The target is the type II methylase M.HgiDII: MVGAVIDLFCGVGGLTHGLILEGFGVLAGIDNDPSCKYAYEQNNRTRFIEKSISEVDGRELNALYPNNQHKILVGCAPCQDFSQYTKKSRTGTKWQLLTEFSRLIREIEPDIISMENVPEVRTFNRGEVFNNFIQSLEQLGYHVSHSVVHCPDYGIPQQRDRLVLFAAKQGVIKIIPPTHTPENYRTVRDVIGSLATNYSGGHWEGDSMHAASRLEDINLRRIQHSVPGGTWADWPEELIAECHKKESGESYGSVYGRMEWDKVAPTITTQCNGYGNGRFGHPEQDRAISLREAALLQTFPRSYQFAPEGQLKFKTVSRQIGNAVPVALGRVIAKSIKRFLEGLHERQRVRIII

The starting design is an 80-residue minibinder: NLEREIATLQAKIKDLQHQYDFAEYQYKEVAKEKEAKGKETAEKEEDYDEHLANLQAEIDLLAFQIAGLENELAEKLAAQ

This is the structural model for those sequences.
């Protein structure tokens, strides 16, 4: 009844997992990063197809869809295809991945499409890339809607804003209403406050993912002088980092910072397990957040397995977590699609009876 | 409220600019460490290469976001 999904750029399966929790059948995830295969397949019990999207034939994907279910195509096109783009040369770049998404849409003709991205895709290159994508969907007969989601509004404990786009041939999909307001956002404390105490470079025997990076002696001294929400300005002179001594570095207030217990976390990046990489210090313990803590702030269930026993690669898992769609955002997308489909089936039942 | 929207965009661009500049700084520092001592074993070299690739991906994402916001800001300033 709910529908059958293919997940493009699936990563370790944040979006896929959210869809599965809401009752969707996910047929396959496609991603060219082989390090994601274990986590994707182990936690979602569905196939990981290791391919570049440019190598994927949409007719072969279309054949995977069962005939008696809505065809749903989802994805979070990564920005890595912009590797030639820098701050100094913010002109002209390749949009191959979004173009390939459009190609697959034409080849499959799904009933429902959803895309997640950074909000800035809307205005990049004067909006030409995003507007061309929308126009291509409209020309194929899709009704398109999109919005910027503020993740705390849906109980996700981090400051993360995401574009969520829907397209459907049978009507407009509306995102579900916010479930939280600033007065009741889930906080860092709510999500990680009950985890076992750990230390710099430590791990906990009960969960190999509850592992924290080892701090060099100077960074251990720095974090010991840091308070939640504070900055490097609170440090003794001898501890001030070289990056803070430069004129531009005076504005790096968030790096080498601690999270605050009773607020949402900062955006969880691929660098979130390094103390110096942002406000990623634990609120009380003298360490950066662990891999498990980062995964929980991205709303992965505590049971989510990122690597086989004894094969955890810290930086690889940190990247996988930082790149992921929060699982709870995947649930928001799923619930929005499910509400639309339920409304559609109600209208069809009424017409049949009459 | 165009004035409030402009101020919000300027603040967000400044924040992302700080992150971008820091990621570039980190990339240069990690590259120096790799050249100084990161080629002793294939395992060490692979670890540095993954770290540099992660930093490059972050730099590219931040540049993309900043460019989008700068275009948005330019449109709102022209409408003022």
């Amino acid at each position: 009844m709910v529908g059958a999904v293919i997940d493009l750029f699936c990563g370790v399966g944040g979006l896929t997992h959210g869809l599965i929790l809401e009752g969707f059948g996910v047929l396959a995830g496609i991603d060219n990063d082989p390090s994601c295969k274990y986590a994707y397949e182990q936690n979602n019990r569905t196939r990981f197809i290791e391919k570049s999207i440019s190598e994927v034939d949409g007719r072969e994907l279309n054949a995977l869809y069962p005939n008696n279910q809505h065809k749903i195509l989802v994805g979070c096109a990564p920005c890595q295809d912009f590797s030639q783009y820098t701050k100094k040369s913010r002109t002209g770049t390749k949009w191959q991945l979004l173009t390939e998404f459009s190609r697959l849409i034409r080849e499959i003709e799904p009933d429902i499409i959803s895309m997640e991205n950074v909000p800035e895709v809307r205005t990049f290159n004067r909006g030409e890339v995003f507007n061309n994508f929308i126009q291509s969907l409209e020309q194929l007969g899709y009704h398109v809607s999109h919005s910027v989601v503020h993740c705390p509004d849906y109980g996700i404990p981090q400051q993360r804003d995401r574009l969520v786009l829907f397209a459907a041939k049978q009507g407009v999909i509306k995102i579900i209403p916010p479930t939280h307001t600033p007065e009741n956002y889930r906080t860092v404390r709510d999500v990680i406050g009950s985890l076992a105490t750990n230390y710099s470079g430590g791990h906990w025997e009960g969960d190999s993912m509850h592992a924290a990076s080892r701090l060099e002696d100077i960074n251990l001294r720095r974090i010991q002088h840091s308070v939640p929400g504070g900055t490097w300005a609170d440090w003794p002179e001898e501890l001030i980092a070289e990056c803070h001594k430069k004129e531009s570095g005076e504005s790096y207030g968030s790096v080498y910072g601690r999270m605050e217990w009773d607020k949402v976390a900062p955006t969880i990046t691929t660098q979130c397990n390094g103390y110096g990489n942002g406000r990623f210090g634990h609120p009380e313990q003298d360490r950066a957040i662990s891999l498990r803590e980062a995964a929980l702030l991205q709303t992965f269930p505590r049971s989510y397995q990122f690597a086989p026993e004894g094969q955890l690669k810290f930086k690889t898992v940190s990247r996988q977590i930082g790149n992921a769609v929060p699982v709870a955002l995947g649930r928001v997308i799923a619930k929005s699609i499910k509400r639309f489909l339920e409304g559609l089936h109600e209208r069809q039942r009424v017409r049949i009876i009459i | 409220n165009l004035e409030r929207e402009i101020a919000t965009l300027q603040a967000k661009i400044k924040d992302l600019q700080h992150q971008y500049d820091f990621a570039e700084y980190q990339y240069k520092e990690v590259a120096k460490e790799k050249e100084a001592k990161g080629k002793e074993t294939a395992e060490k070299e692979e670890d540095y290469d993954e770290h540099l690739a992660n930093l490059q991906a972050e730099i590219d994402l931040l540049a993309f976001q900043i460019a989008g916001l700068e275009n948005e800001l330019a449109e709102k300033l022209a409408a003022q």

The binder lays two helices across the site. On helix 2, Leu61 and Phe64 sit in a hydrophobic patch formed by the target's Cys79, Phe82, Val118, Val121 and Phe124. The early part of this helix faces the target's basic Lys315 and Arg319, and its far end reaches Thr123 and the loop that follows. Helix 1 rests His18 and Phe22 on a surface around target Tyr252. All structures here are predicted, and effects on binding are computed from them rather than measured.

Trial 1 makes A67P/E72R, and predicted affinity falls. In helix 2, Ala67 lies against target Tyr85 and Phe124, whereas proline keeps no steady contact, and Arg72 only grazes the target Thr123 on which Glu72 rested. The salt bridge from binder Lys12 to target Glu120 also goes. Proline lacks the backbone NH that a helix needs, making it a likely culprit, though the edits are not separated.

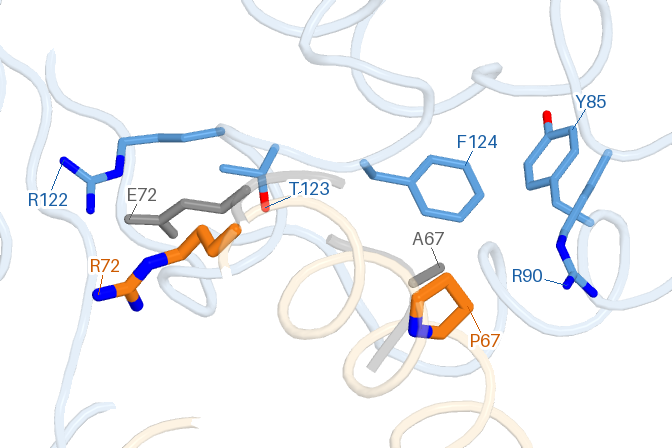
A67P/E72R near target Tyr85, Thr123 and Phe124, with old side chains in gray, new ones in orange and target residues in blue. Here and below, any dashes link polar atoms that lie close in one sampled model; the description keeps to bonds found in a majority of the models.

Trial 2 applies F64Y/E72M to the starting design, and predicted affinity is far lower. The binder can no longer be placed with confidence, so there are no new contacts to read. Phe64 sits in the middle of the hydrophobic patch, where tyrosine's hydroxyl might be buried without a partner, but Met72 may contribute too.

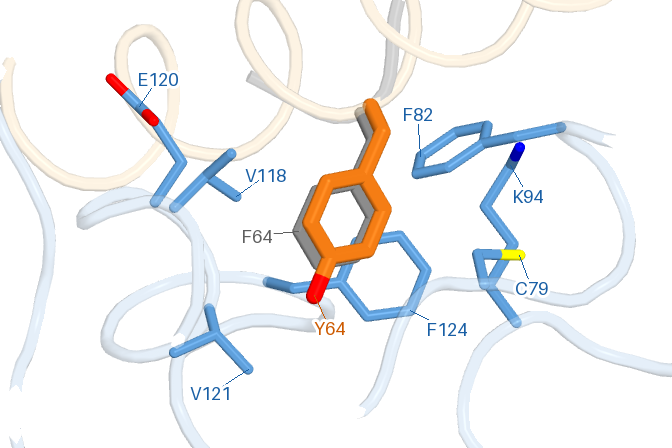
F64Y among target Cys79, Phe82, Val118, Val121 and Phe124.

With D47Y/N71D in trial 3, predicted binding is improved. Binder position 47 trades a salt bridge to target Lys315 for packing against the same lysine. At the other end of helix 2, Asn71 hydrogen-bonds to the backbone of target Thr123; Asp71 instead bonds to the backbone of Asn125 and Arg126 and pairs with target Arg90. A carboxylate is a good acceptor for a loop's NH groups, which may explain the gain, although neither edit is tested alone. Binder Lys12 loses its salt bridge to target Glu120 here as well, so that link appears dispensable. Both edits are carried forward.

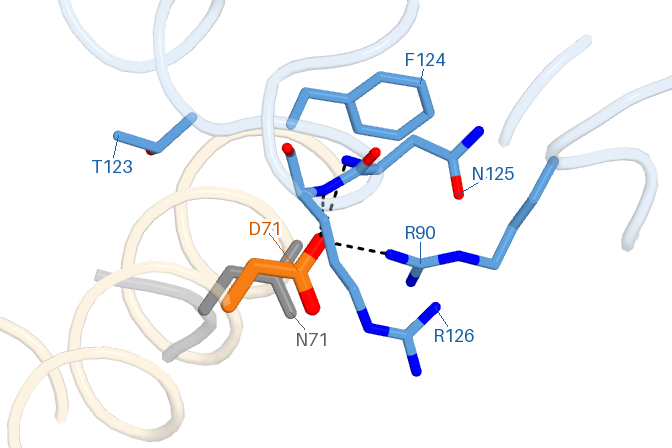
N71D beside target Arg90, Thr123, Asn125 and Arg126.

Trial 4, Y25V/D60Q, leaves predicted binding essentially unchanged from the best design so far. On helix 1, valine gives up the contact of Tyr25 with target Cys243. On helix 2, Asp60 now touches target Ser83 and hydrogen-bonds to Thr86, and glutamine retains only the Ser83 contact. These losses may be minor, or offset by binder Ala63 settling against target Tyr85. Neither edit is kept.

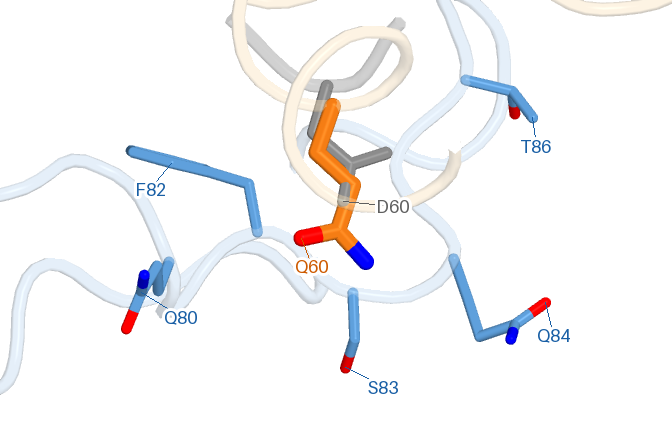
D60Q with target Phe82, Ser83 and Thr86.

In trial 5, D60N/D71G is computed to be strongly unfavorable. Asn60 loses the hydrogen bond to target Thr86 and merely brushes Gln80 and Ser83. Gly71 loses the hold on target Arg90, Asn125 and Arg126, and glycine also tends to loosen a helix. Since trial 4 tolerates losing both the charge and the hydrogen bond at position 60, position 71 is the more probable cause.

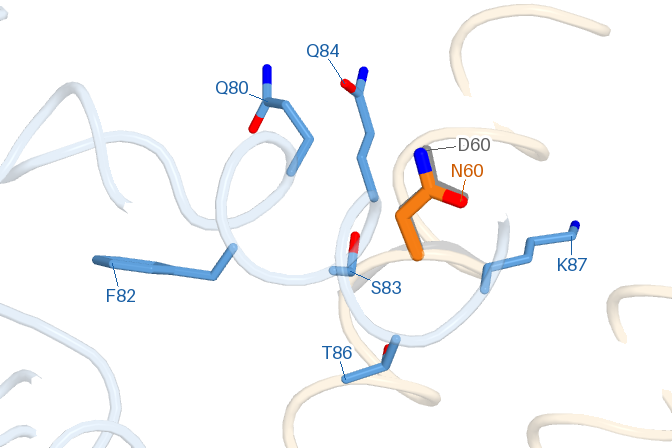
D60N near target Gln80, Ser83 and Thr86.

Trial 6 makes the single edit H51D, and predicted affinity rises. His51, on helix 2, already lies against target Lys315; aspartate preserves that contact and adds a salt bridge. Binder Gln65 also picks up contact with target Val118. The likely benefit is charge pairing, as the lysine regains an acidic partner after losing Asp47. Asp51 joins the best design so far.

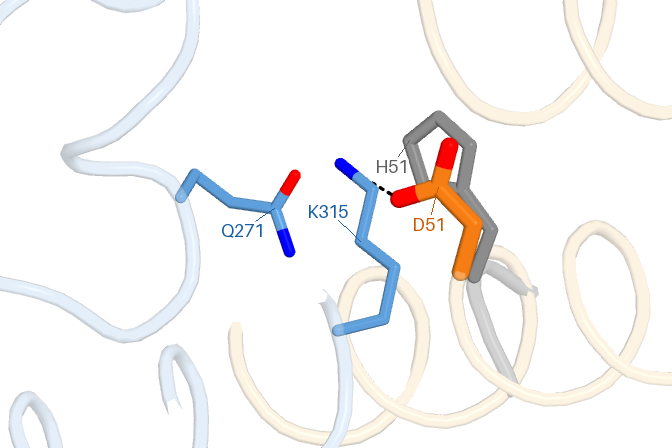
H51D with target Gln271 and Lys315.

Trial 7 tests F22H, and the predicted effect is about neutral. Phe22 on helix 1 nestles among target Tyr252, Val255, Tyr256 and Gly276. The smaller, more polar histidine keeps the Val255 contact and hydrogen-bonds to the backbone of Gly276, plausibly making up for the lost packing. Phe22 stays.

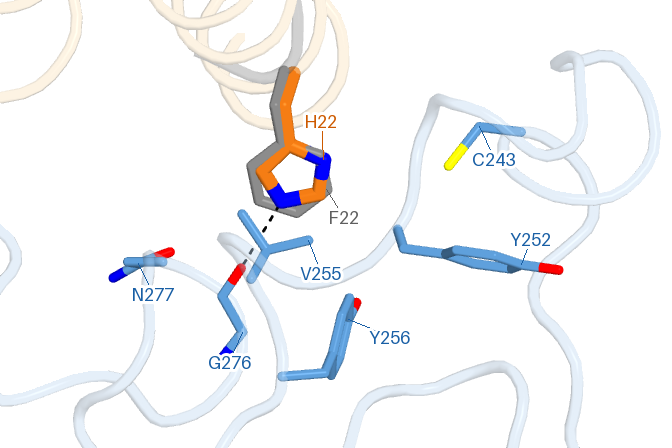
F22H among target Tyr252, Val255, Tyr256 and Gly276.

Trial 8 brings Y25S/N54E, and predicted binding is greatly reduced. Ser25 loses touch with target Cys243. Glu54 still lies along target Arg319 but lacks the hydrogen bond from Asn54 to the Lys315 backbone. Nearby, binder Glu46 and Glu50 lose their salt bridges to target Lys313 and Arg319, and Leu55 leaves target Gln271. Losing the Cys243 contact is tolerated in trial 4, so suspicion falls on position 54, where glutamate is longer than asparagine and cannot donate a hydrogen bond.

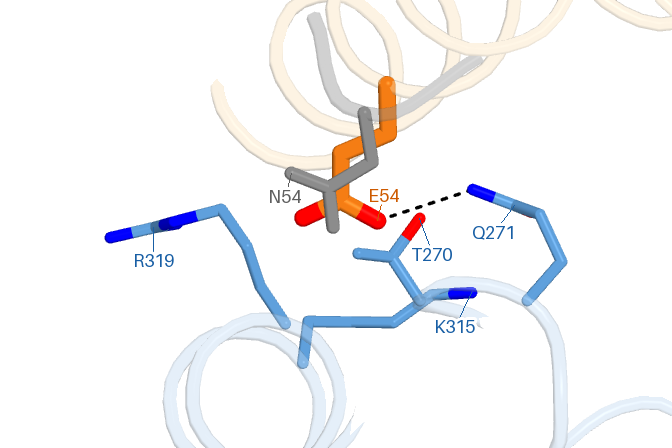
N54E beside target Thr270, Gln271, Lys315 and Arg319.

After Q26M in trial 9, predicted affinity is about the same. Glutamine and methionine at this helix 1 position both only skim target Asn277, so polarity probably matters little here. A new contact between binder Glu58 and target Gln271 brings no clear advantage, and the edit is dropped.

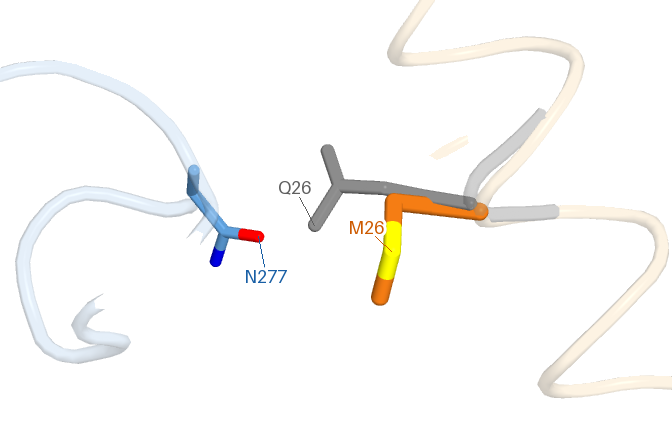
Q26M next to target Asn277.

Trial 10 introduces Q17D/L55N, and predicted binding is essentially unchanged. On helix 1, Asp17 turns a glancing contact with target Lys87 into a salt bridge. On helix 2, Asn55 hydrogen-bonds to the target Gln271 that leucine leaned against, while binder Gln65 loses contact with target Val118. Polar groups must shed water to pair up, which may cancel what the new bonds offer. Neither edit is retained.

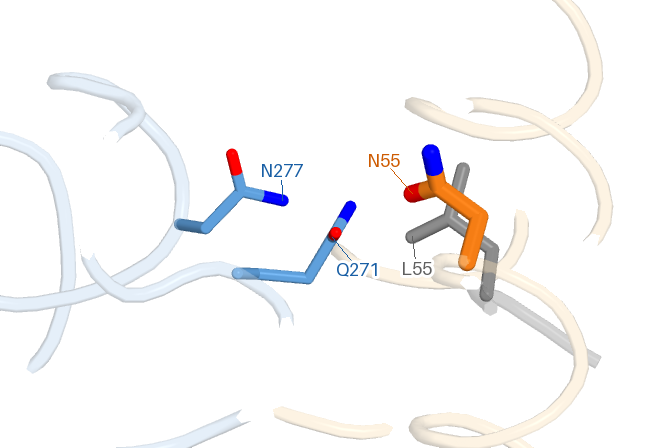
L55N with target Gln271 and Asn277.

For D71E/E72M in trial 11, the predicted effect is strongly negative. Glu71 still bonds to the backbone of target Asn125 and Arg126, but it shifts its packing from Arg126 to Asn125 and loses the Arg90 salt bridge. Met72 touches target Thr123 as Glu72 does. Farther away, binder Phe22 and Gln65 lose contact with target Tyr256 and Val118, respectively. The longer acid may fit the loop poorly, yet E72M also appears in the large loss of trial 2, so either edit could be responsible.

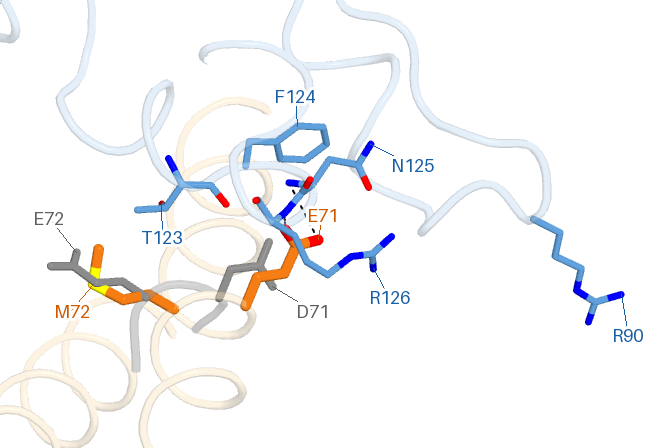
D71E/E72M near target Arg90, Thr123, Asn125 and Arg126.

Trial 12, Q26E/E70Q, is computed to be roughly neutral. Glu26 remains at the fringe, just reaching target Gln271 and Asn277. Gln70 gives up what is by now a faint contact with target Arg90, and binder Glu50 gains contact with target Thr316. Both edited positions seem too loosely engaged for charge to matter much, and the best design so far stands.

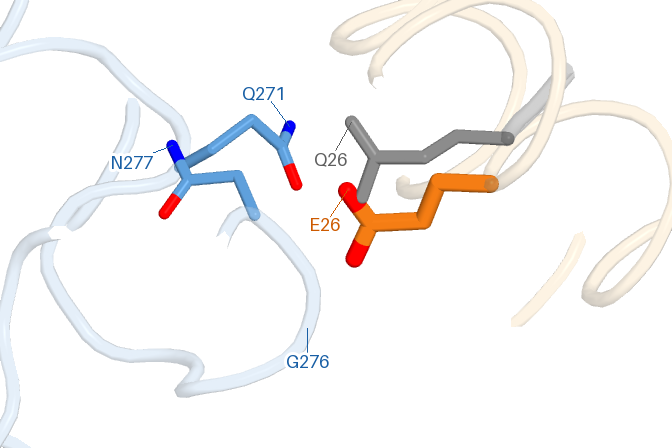
Q26E beside target Gln271, Gly276 and Asn277.

Trial 13 makes D51R/Q65V, and predicted affinity falls sharply. No reliable placement of the binder emerges, so any explanation rests on the old contacts. Arginine puts a positive charge where Asp51 pairs with target Lys315. Valine cannot reproduce the hydrogen bond from Gln65 to target Glu120, and its branched shape suits a helix less well. Either change could be damaging.

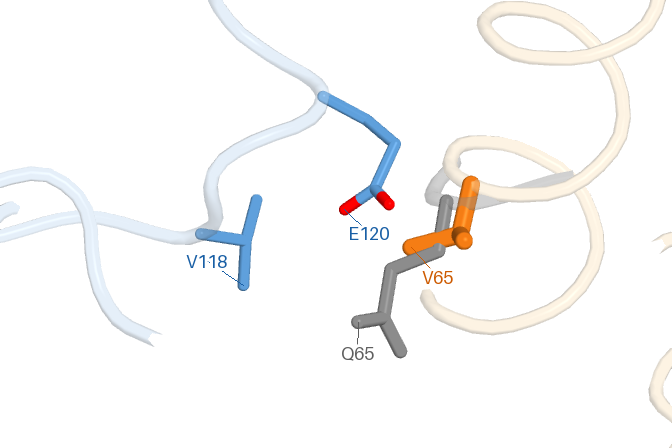
Q65V with target Val118 and Glu120.

Trial 14 combines F22H/A57G, and predicted affinity is higher. His22 again hydrogen-bonds to the backbone of target Gly276, this time retaining contact with Tyr256 as well as Val255. On helix 2, Ala57 has no steady contact, while Gly57 lightly touches target Cys79. Binder Glu58 gains contact with target Gln271, and Gln65 loses it with target Val118. Because F22H alone is neutral in the same background, the gain depends on A57G, by itself or together with His22. Removing a methyl group may let the helices settle differently, but the contacts do not clearly explain the result. Both edits are kept.

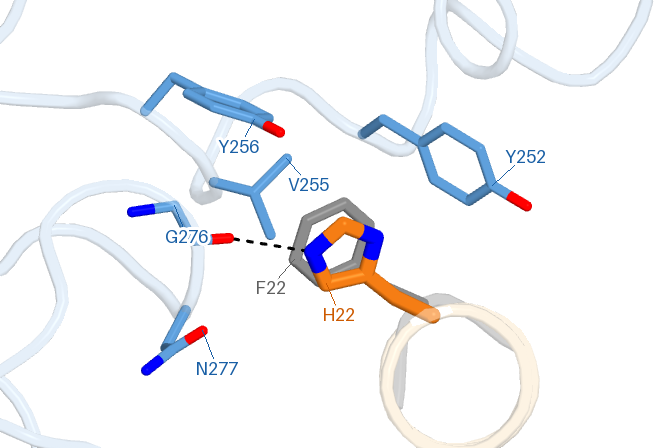
F22H near target Val255, Tyr256 and Gly276.

The best design overall carries F22H/D47Y/H51D/A57G/N71D: NLEREIATLQAKIKDLQHQYDHAEYQYKEVAKEKEAKGKETAEKEEYYDEDLANLQGEIDLLAFQIAGLEDELAEKLAAQ

Its interface is modelled with confidence, and its predicted affinity is far higher than that of the starting design.

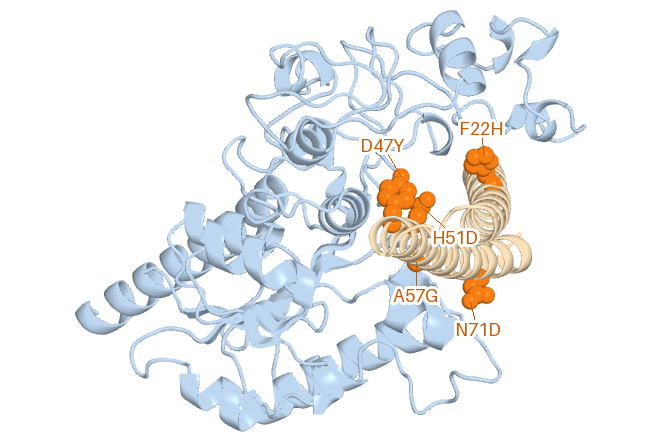
The whole final complex, with the target in pale blue, the binder in pale orange and side chains that differ from the start as orange spheres.

For this target, the predictions favor a binder whose helix 2 has a hydrophobic middle flanked by acidic residues. In the middle, Leu61, Phe64 and Ala67 cover the target patch around Cys79, Phe82 and Phe124, and Gln65 hydrogen-bonds to target Glu120. At one end, Glu46, Glu50 and Asp51 pair with the target's Lys313, Arg319 and Lys315, with Asp51 the most directly supported choice. Tyr47 adds packing there, and the neutral amide of Asn54 bonds to the target backbone. At the other end, the short Asp71 holds the backbone of target Asn125 and Arg126, though its Arg90 salt bridge is absent from the final model, and Glu72 rests on target Thr123. On helix 1, His22 is favored when accompanied by Gly57 on helix 2, while positions 17 and 26 appear tolerant.

The edits to avoid are less certain, since each was tried as part of a pair. The predictions argue against proline at binder position 67, tyrosine at 64, a positive charge at 51, glutamate at 54, valine at 65, methionine at 72, and glycine or a longer acid at 71.